Scientist: The target is a bacterial DUF4326 domain-containing protein.

Target sequence: MTPHRVQLSRKKGWRMPPNTISVARPGRWGNPFSVLPDVAPGTPVGRYVAMPTVEEAVAAYRRWLHDDPDGRQRAQEAQSILRGHHLACWCRLDGPCHAQVLLDLVNR

Starting minibinder: MSKYERRLRKAIEAFKNGEGDFDELMSQFIMTVELGKKTGSVSLDVLRELFEKAIKAFPYEEFEKEVKKILYQ

Predicted complex (target, then binder):
């Protein structure tokens, strides 16, 4: 069984698959780099940093997990907690998501 | 009505109708709280009203927990 992305759903009857952890905002595994309409890129908004596109938000998250001391601590925690689990988020499966960054990080 | 409130109300209604996604709703909440409330353009009473409308439409434990810290602290 290979860990993969799961798309969260609000449809009646939908259930979280077994062996699956949510990485969506506002939980601890959420991407702190977020698209916030009409906010200049790089602007801190609460605990989030505004990004112009999802692609750039995911790229920033990847760099943060590798380069930033807080990001490295989060990456270490992810390898302990998330390895071997499917990772769920609201993002479409055919589009970019920080969940894939986490999958790649923890299952290598 | 401020742009933050208008946009958040629209996102809540879209979400209630199955047309929006939760990630968009979460972004609008973040902006309304951090930019609208803090600049005085959206009142705390309005934010609490909108939060209650959103959780009624979609009870999501992590969302409720985190937003309550902001609105009721």

Colleague: All the structures and outcomes here are computed predictions, and none has been measured.

Scientist: What does L35→V + F63→Y do to the binder? L35, in helix 2, rests against target V45, and F63, in helix 4, grazes target P26.

Colleague: Predicted binding is about unchanged, so the start remains the running best. The tyrosine reaches target A24 and P26 while the shorter valine nearly loses V45, and the two may offset each other.

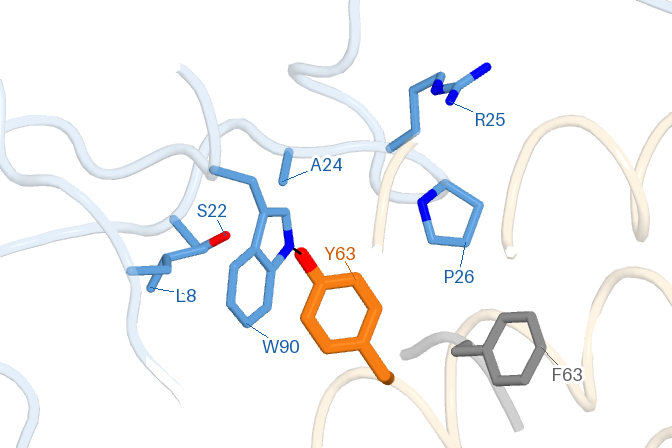
F63→Y near target A24, R25 and P26, with the old side chain gray, the new one orange and target residues blue. Only one of the repeated predictions is pictured each time, with dashes for its possible hydrogen bonds; only those that persist from model to model count as bonds in the text.

Scientist: And D23→E + E62→D? D23, in helix 2, makes a salt bridge and a backbone hydrogen bond with target R25. E62, in helix 4, brushes target G27.

Colleague: That is a predicted gain and becomes the running best. The longer E23 keeps both links and reaches target W90, while D62 makes only glancing contact. The added reach may help, though neither swap is isolated.

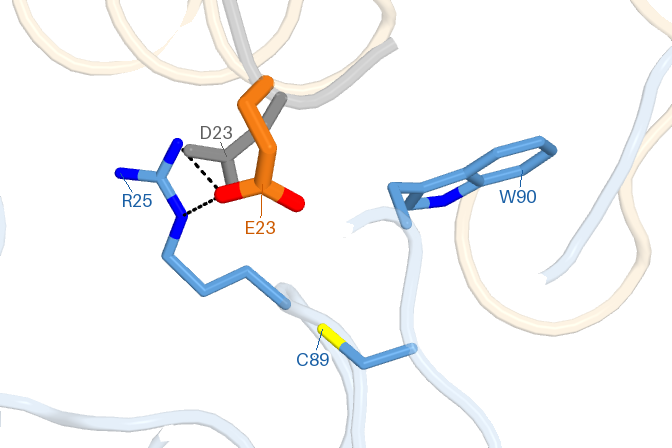
D23→E beside target R25, C89 and W90.

Scientist: What about K3→R + A11→L, in helix 1, where neither old residue steadily touches the target?

Colleague: The predicted gain is large, and both swaps carry forward. R3 forms a salt bridge with target D38, while L11 stays off the interface. The pose shifts too, with binder E23 trading its salt bridge for a hydrogen bond to target R25's backbone. The new charge pair plausibly helps, but leucine could act by steadying the helix.

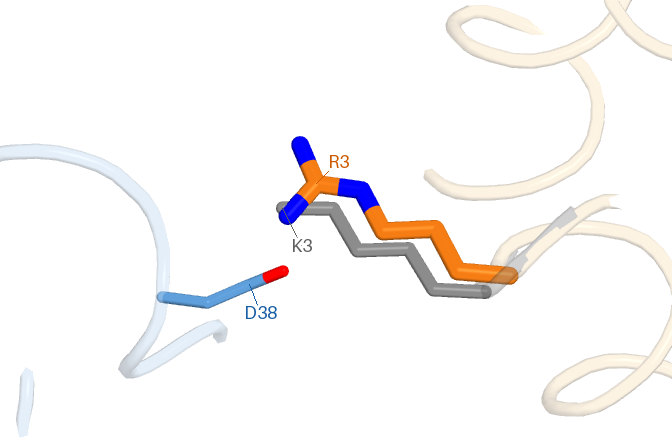
K3→R and target D38, with the old binder laid onto the new pose.

Scientist: Take E24→A + L35→F. E24, in helix 2, pairs with target R25 and hydrogen-bonds to target S34 and V35's backbone. L35 touches target V45.

Colleague: This variant is expected to be a weaker binder. The alanine only skims those partners, and the phenylalanine moves to target G46. Losing the carboxylate's polar network is a likely cost.

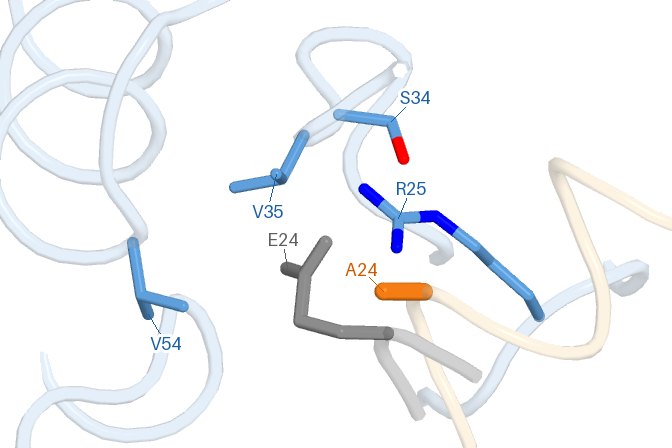
E24→A among target R25, S34, V35 and V54.

Scientist: How does F58→Y + E66→K fare? Loop residue F58 lies against target R10 and W90, and E66, in helix 4, has a salt bridge with target R47.

Colleague: It is far less likely to bind, by the model, and has no reliable placement to read contacts from. Lysine might repel R47, and the added hydroxyl might fit poorly beside W90.

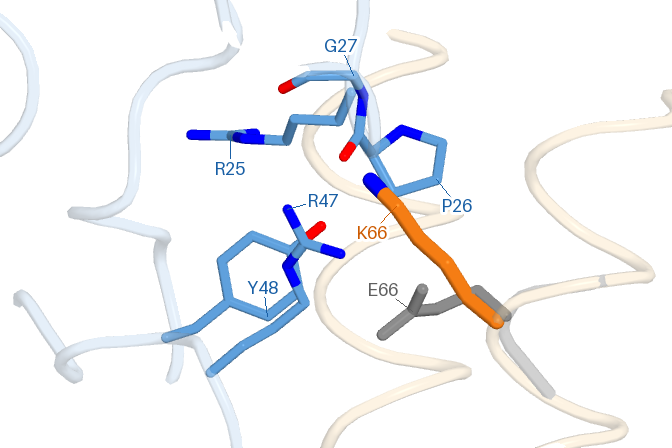
E66→K near target P26 and R47, with the variant laid onto the earlier design's pose.

Scientist: And F22→Y + E24→K? F22, in helix 2, touches target R10 and W90, and E24 pairs with target R25.

Colleague: Predicted binding is reduced. Y22 keeps its contacts and adds a hydrogen bond to R10, but K24 retains only target V35. As with alanine, removing this acid probably hurts.

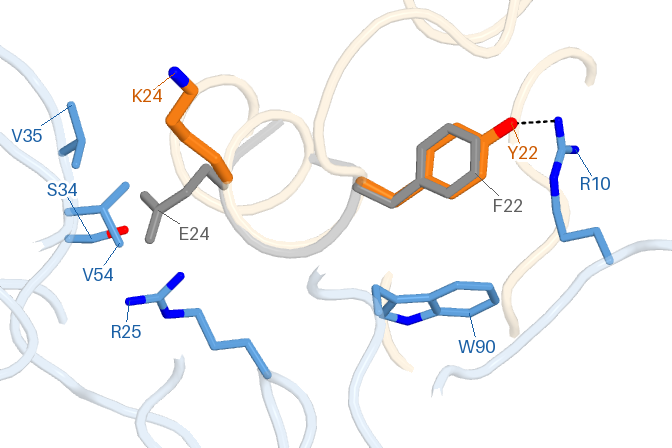
E24→K and F22→Y near target R10, R25, S34 and W90.

Scientist: What of Y60→F + E66→Y? Loop residue Y60 touches target P26 and W90 and hydrogen-bonds to target R25's backbone. E66 pairs with target R47.

Colleague: The model sees little difference, and neither swap is kept. F60 holds only W90, while Y66 hydrogen-bonds to R47. Both the hydroxyl at 60 and the charge at 66 seem dispensable, at least together.

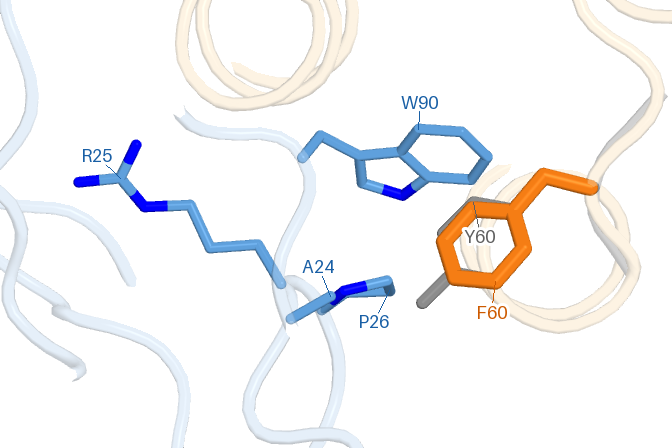
Y60→F beside target R25, P26 and W90.

Scientist: In helix 1, R7 has a salt bridge with target D38, and F15's backbone hydrogen-bonds to target R10. What happens with R7→L + F15→Y?

Colleague: A predicted loss. L7 merely grazes target L36, and Y15 has no steady contact. Leucine cannot pair with an acid, so the missing bridge may matter, as may the lost backbone bond.

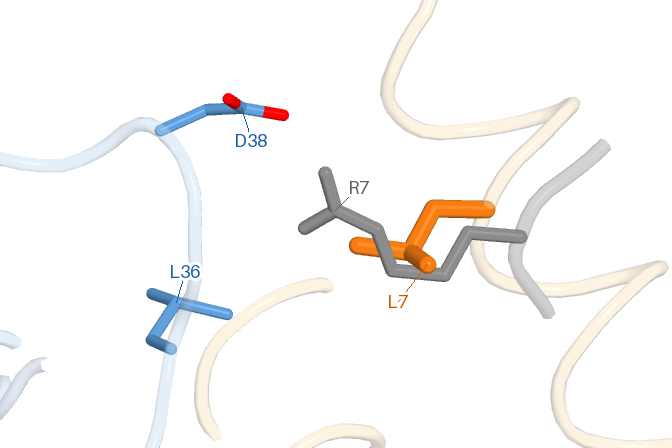
R7→L near target L36 and D38.

Scientist: Consider F15→E + S27→R. F15 has that bond to target R10. S27, in helix 2, hydrogen-bonds to target R25 and S34 and sits against target Y48.

Colleague: Predicted binding falls sharply, and the model cannot place the binder with confidence. A bulky cation may not fit serine's spot beside R25, and losing F15's ring could unsettle the fold.

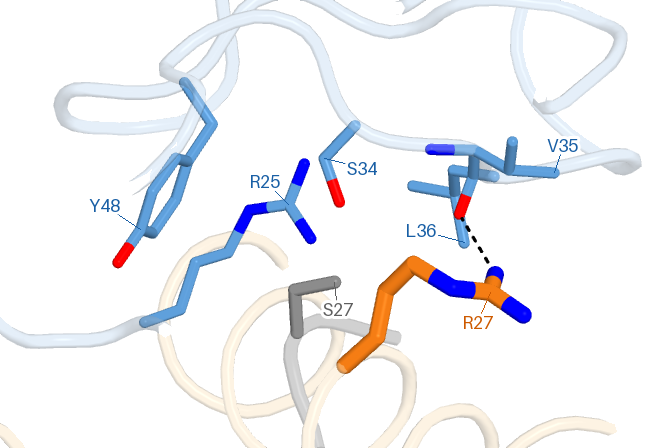
S27→R among target R25, S34 and Y48.

Scientist: And S27→M + F58→Y, replacing that serine and the ring against target R10 and W90?

Colleague: Expect a weaker binder. M27 still touches target R25 and Y48 but forms no hydrogen bonds, and Y58 loses W90. Either could be responsible, and both variants with Y58 show predicted losses.

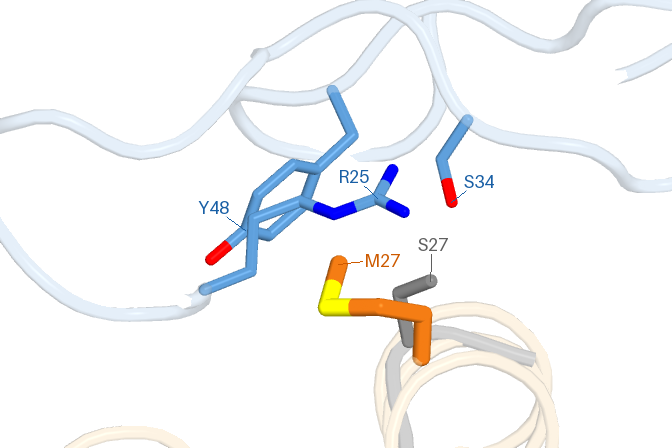
S27→M beside target R25, S34 and Y48.

Scientist: What about D21→T + A57→K? Loop residue D21 skims target W90 and C91. A57, in helix 3, hydrogen-bonds through its backbone to target R10.

Colleague: The predicted loss is large. T21 only brushes C91, K57 makes no steady contact, and binder F15 also lets go of R10. Lysine may repel that arginine, or D21 may help position the start of helix 2.

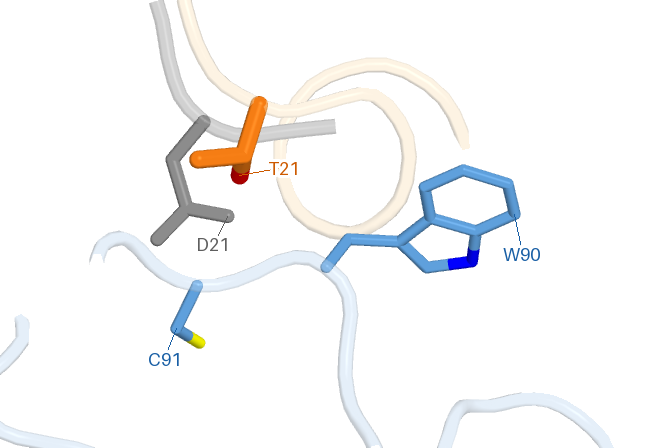
D21→T near target W90 and C91.

Scientist: Now Q28→N + E34→D, both in helix 2. Q28 hydrogen-bonds to target V35's backbone, and E34 rests on target G46.

Colleague: Binding is less likely, by the model. N28 keeps the bond, while D34 hardly reaches the target. Both new residues are shorter and less favorable in helices, which may explain it.

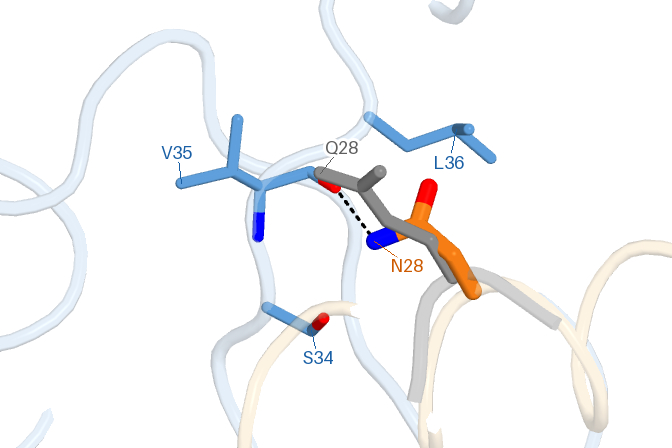
Q28→N beside target S34, V35 and L36.

Scientist: How about G18→P + S27→D? Loop residue G18 grazes target R10, and S27 hydrogen-bonds to target R25 and S34.

Colleague: This one is expected to be much weaker. P18 loses contact, although D27 keeps the S34 bond and gains a salt bridge to R25. Binder E23 loses backbone hydrogen bonds, so perhaps proline distorts the loop or the extra acid disturbs the arrangement around R25.

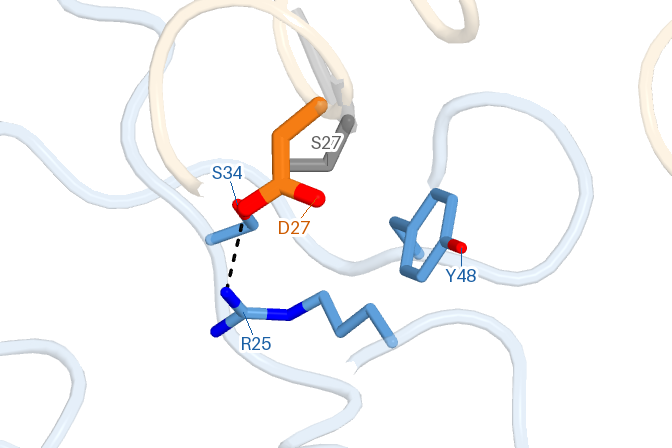
S27→D among target R25, S34 and Y48.

Scientist: And F22→L + E23→D? F22 touches target R10 and W90. E23 lies among target A24, R25, W90, C91 and H98, hydrogen-bonding to the backbones of R25 and W90.

Colleague: Predicted binding holds about level, and the running best stays. L22 retains W90, and D23 forms a salt bridge with R25, which may compensate for its shorter reach.

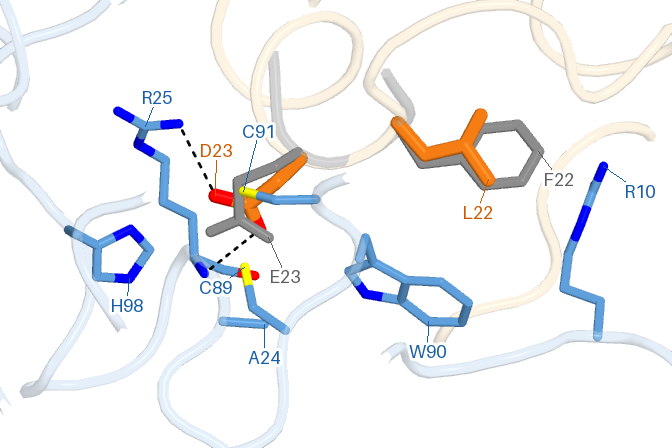
E23→D and F22→L near target R10, R25, C89 and W90.

Scientist: Suppose it is E23→D + E34→Y, changing that same glutamate and the one on target G46.

Colleague: There is no clear predicted change, so nothing carries forward. D23 again pairs with target R25, and Y34 covers target V45 and G46. In this background, either acid seems to serve at 23.

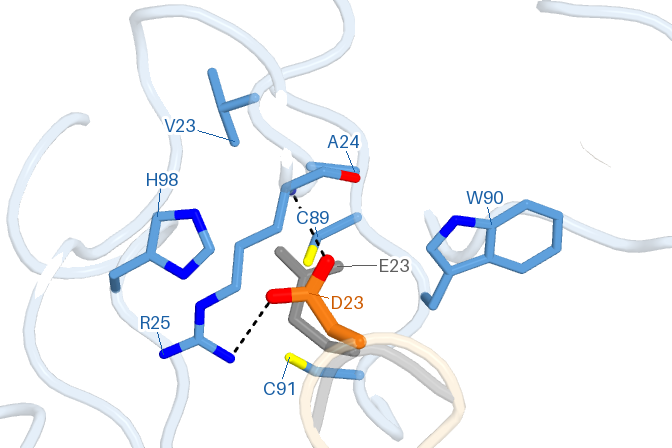
E23→D among target R25, C89, W90 and H98.

Scientist: What does F22→I + E23→V do, given F22 against target R10 and W90, and E23's bonds to the target backbone?

Colleague: It brings a large predicted loss. I22 keeps W90, and the valine touches target R25 and W90 without hydrogen bonds. Since leucine at 22 is tolerated alongside an acid, the missing carboxylate is the likelier cause, though both beta-branched residues could strain the helix.

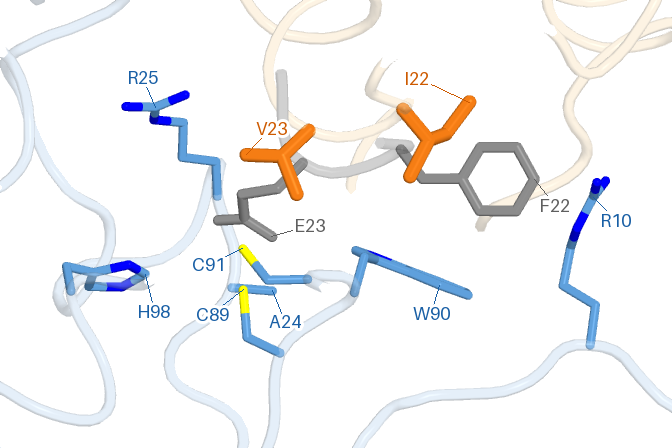
E23→V and F22→I near target R10, R25 and W90.

Scientist: And Q28→N + D62→W? Q28 bonds to target V35's backbone, and D62 touches target P26.

Colleague: The model expects weaker binding. Both contacts survive, so they explain little, though binder E23 loses its bond to target W90. N28 is common to this variant and an earlier predicted loss, making it a suspect.

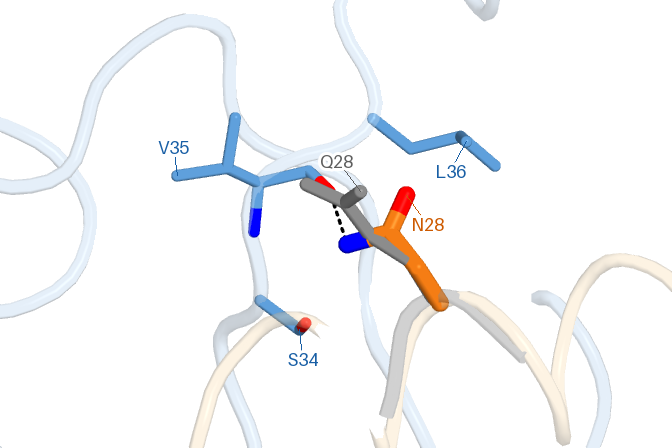
Q28→N near target S34, V35 and L36.

Scientist: What about D21→E + E23→K? D21 skims target W90 and C91, and E23 sits against target R25 and W90.

Colleague: Predicted binding is greatly reduced. E21 only grazes the target, while K23 loses the hydrogen bonds and puts a positive charge beside R25. Repulsion is a likely contributor.

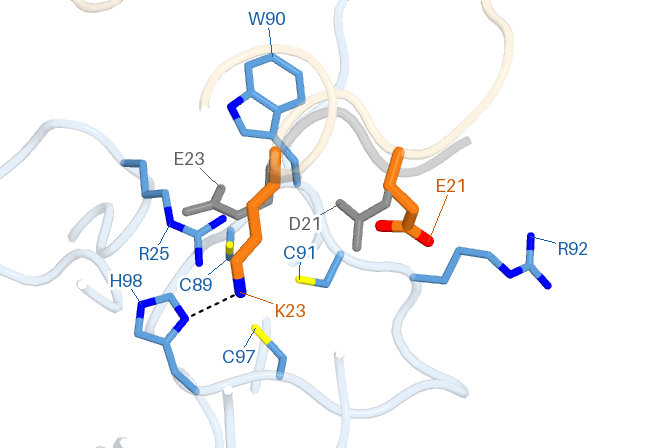
E23→K and D21→E near target R25, W90, C91 and R92.

Scientist: Which design is best overall?

Colleague: The one carrying K3→R + A11→L + D23→E + E62→D. It has a confidently modelled interface and is far more likely to bind than the start, by the model.

Final sequence: MSRYERRLRKLIEAFKNGEGDFEELMSQFIMTVELGKKTGSVSLDVLRELFEKAIKAFPYEDFEKEVKKILYQ

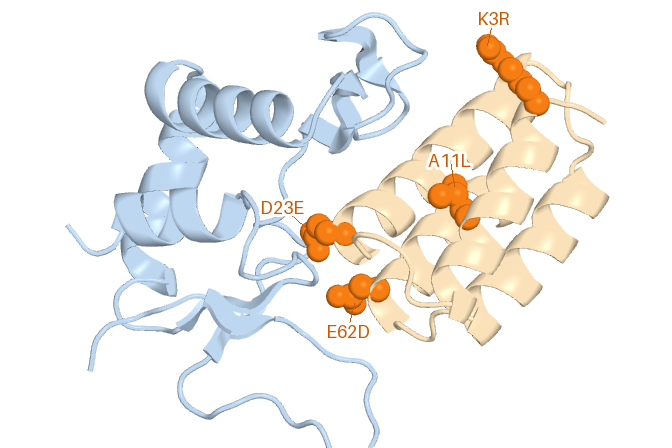
The final complex, with the target pale blue, the binder pale orange and side chains that differ from the start as orange spheres.

Scientist: So what does this target want from a binder?

Colleague: Most swaps come in inseparable pairs, so these are tendencies. The predictions favor a helix 2 that surrounds target R25 with an acid at binder position 23, glutamate at 24 and a small, neutral serine at 27, followed by glutamine at 28. They favor arginines at 3 and 7 facing target D38, hydrophobic side chains at 22 and 58 against target W90, and backbone bonds from 15 and 57 to target R10. Binder positions 34, 60 and 66 appear more forgiving.

They disfavor stripping the acids from 23 or 24, enlarging or charging 27, shortening 28, and placing positive charges next to the target's arginines.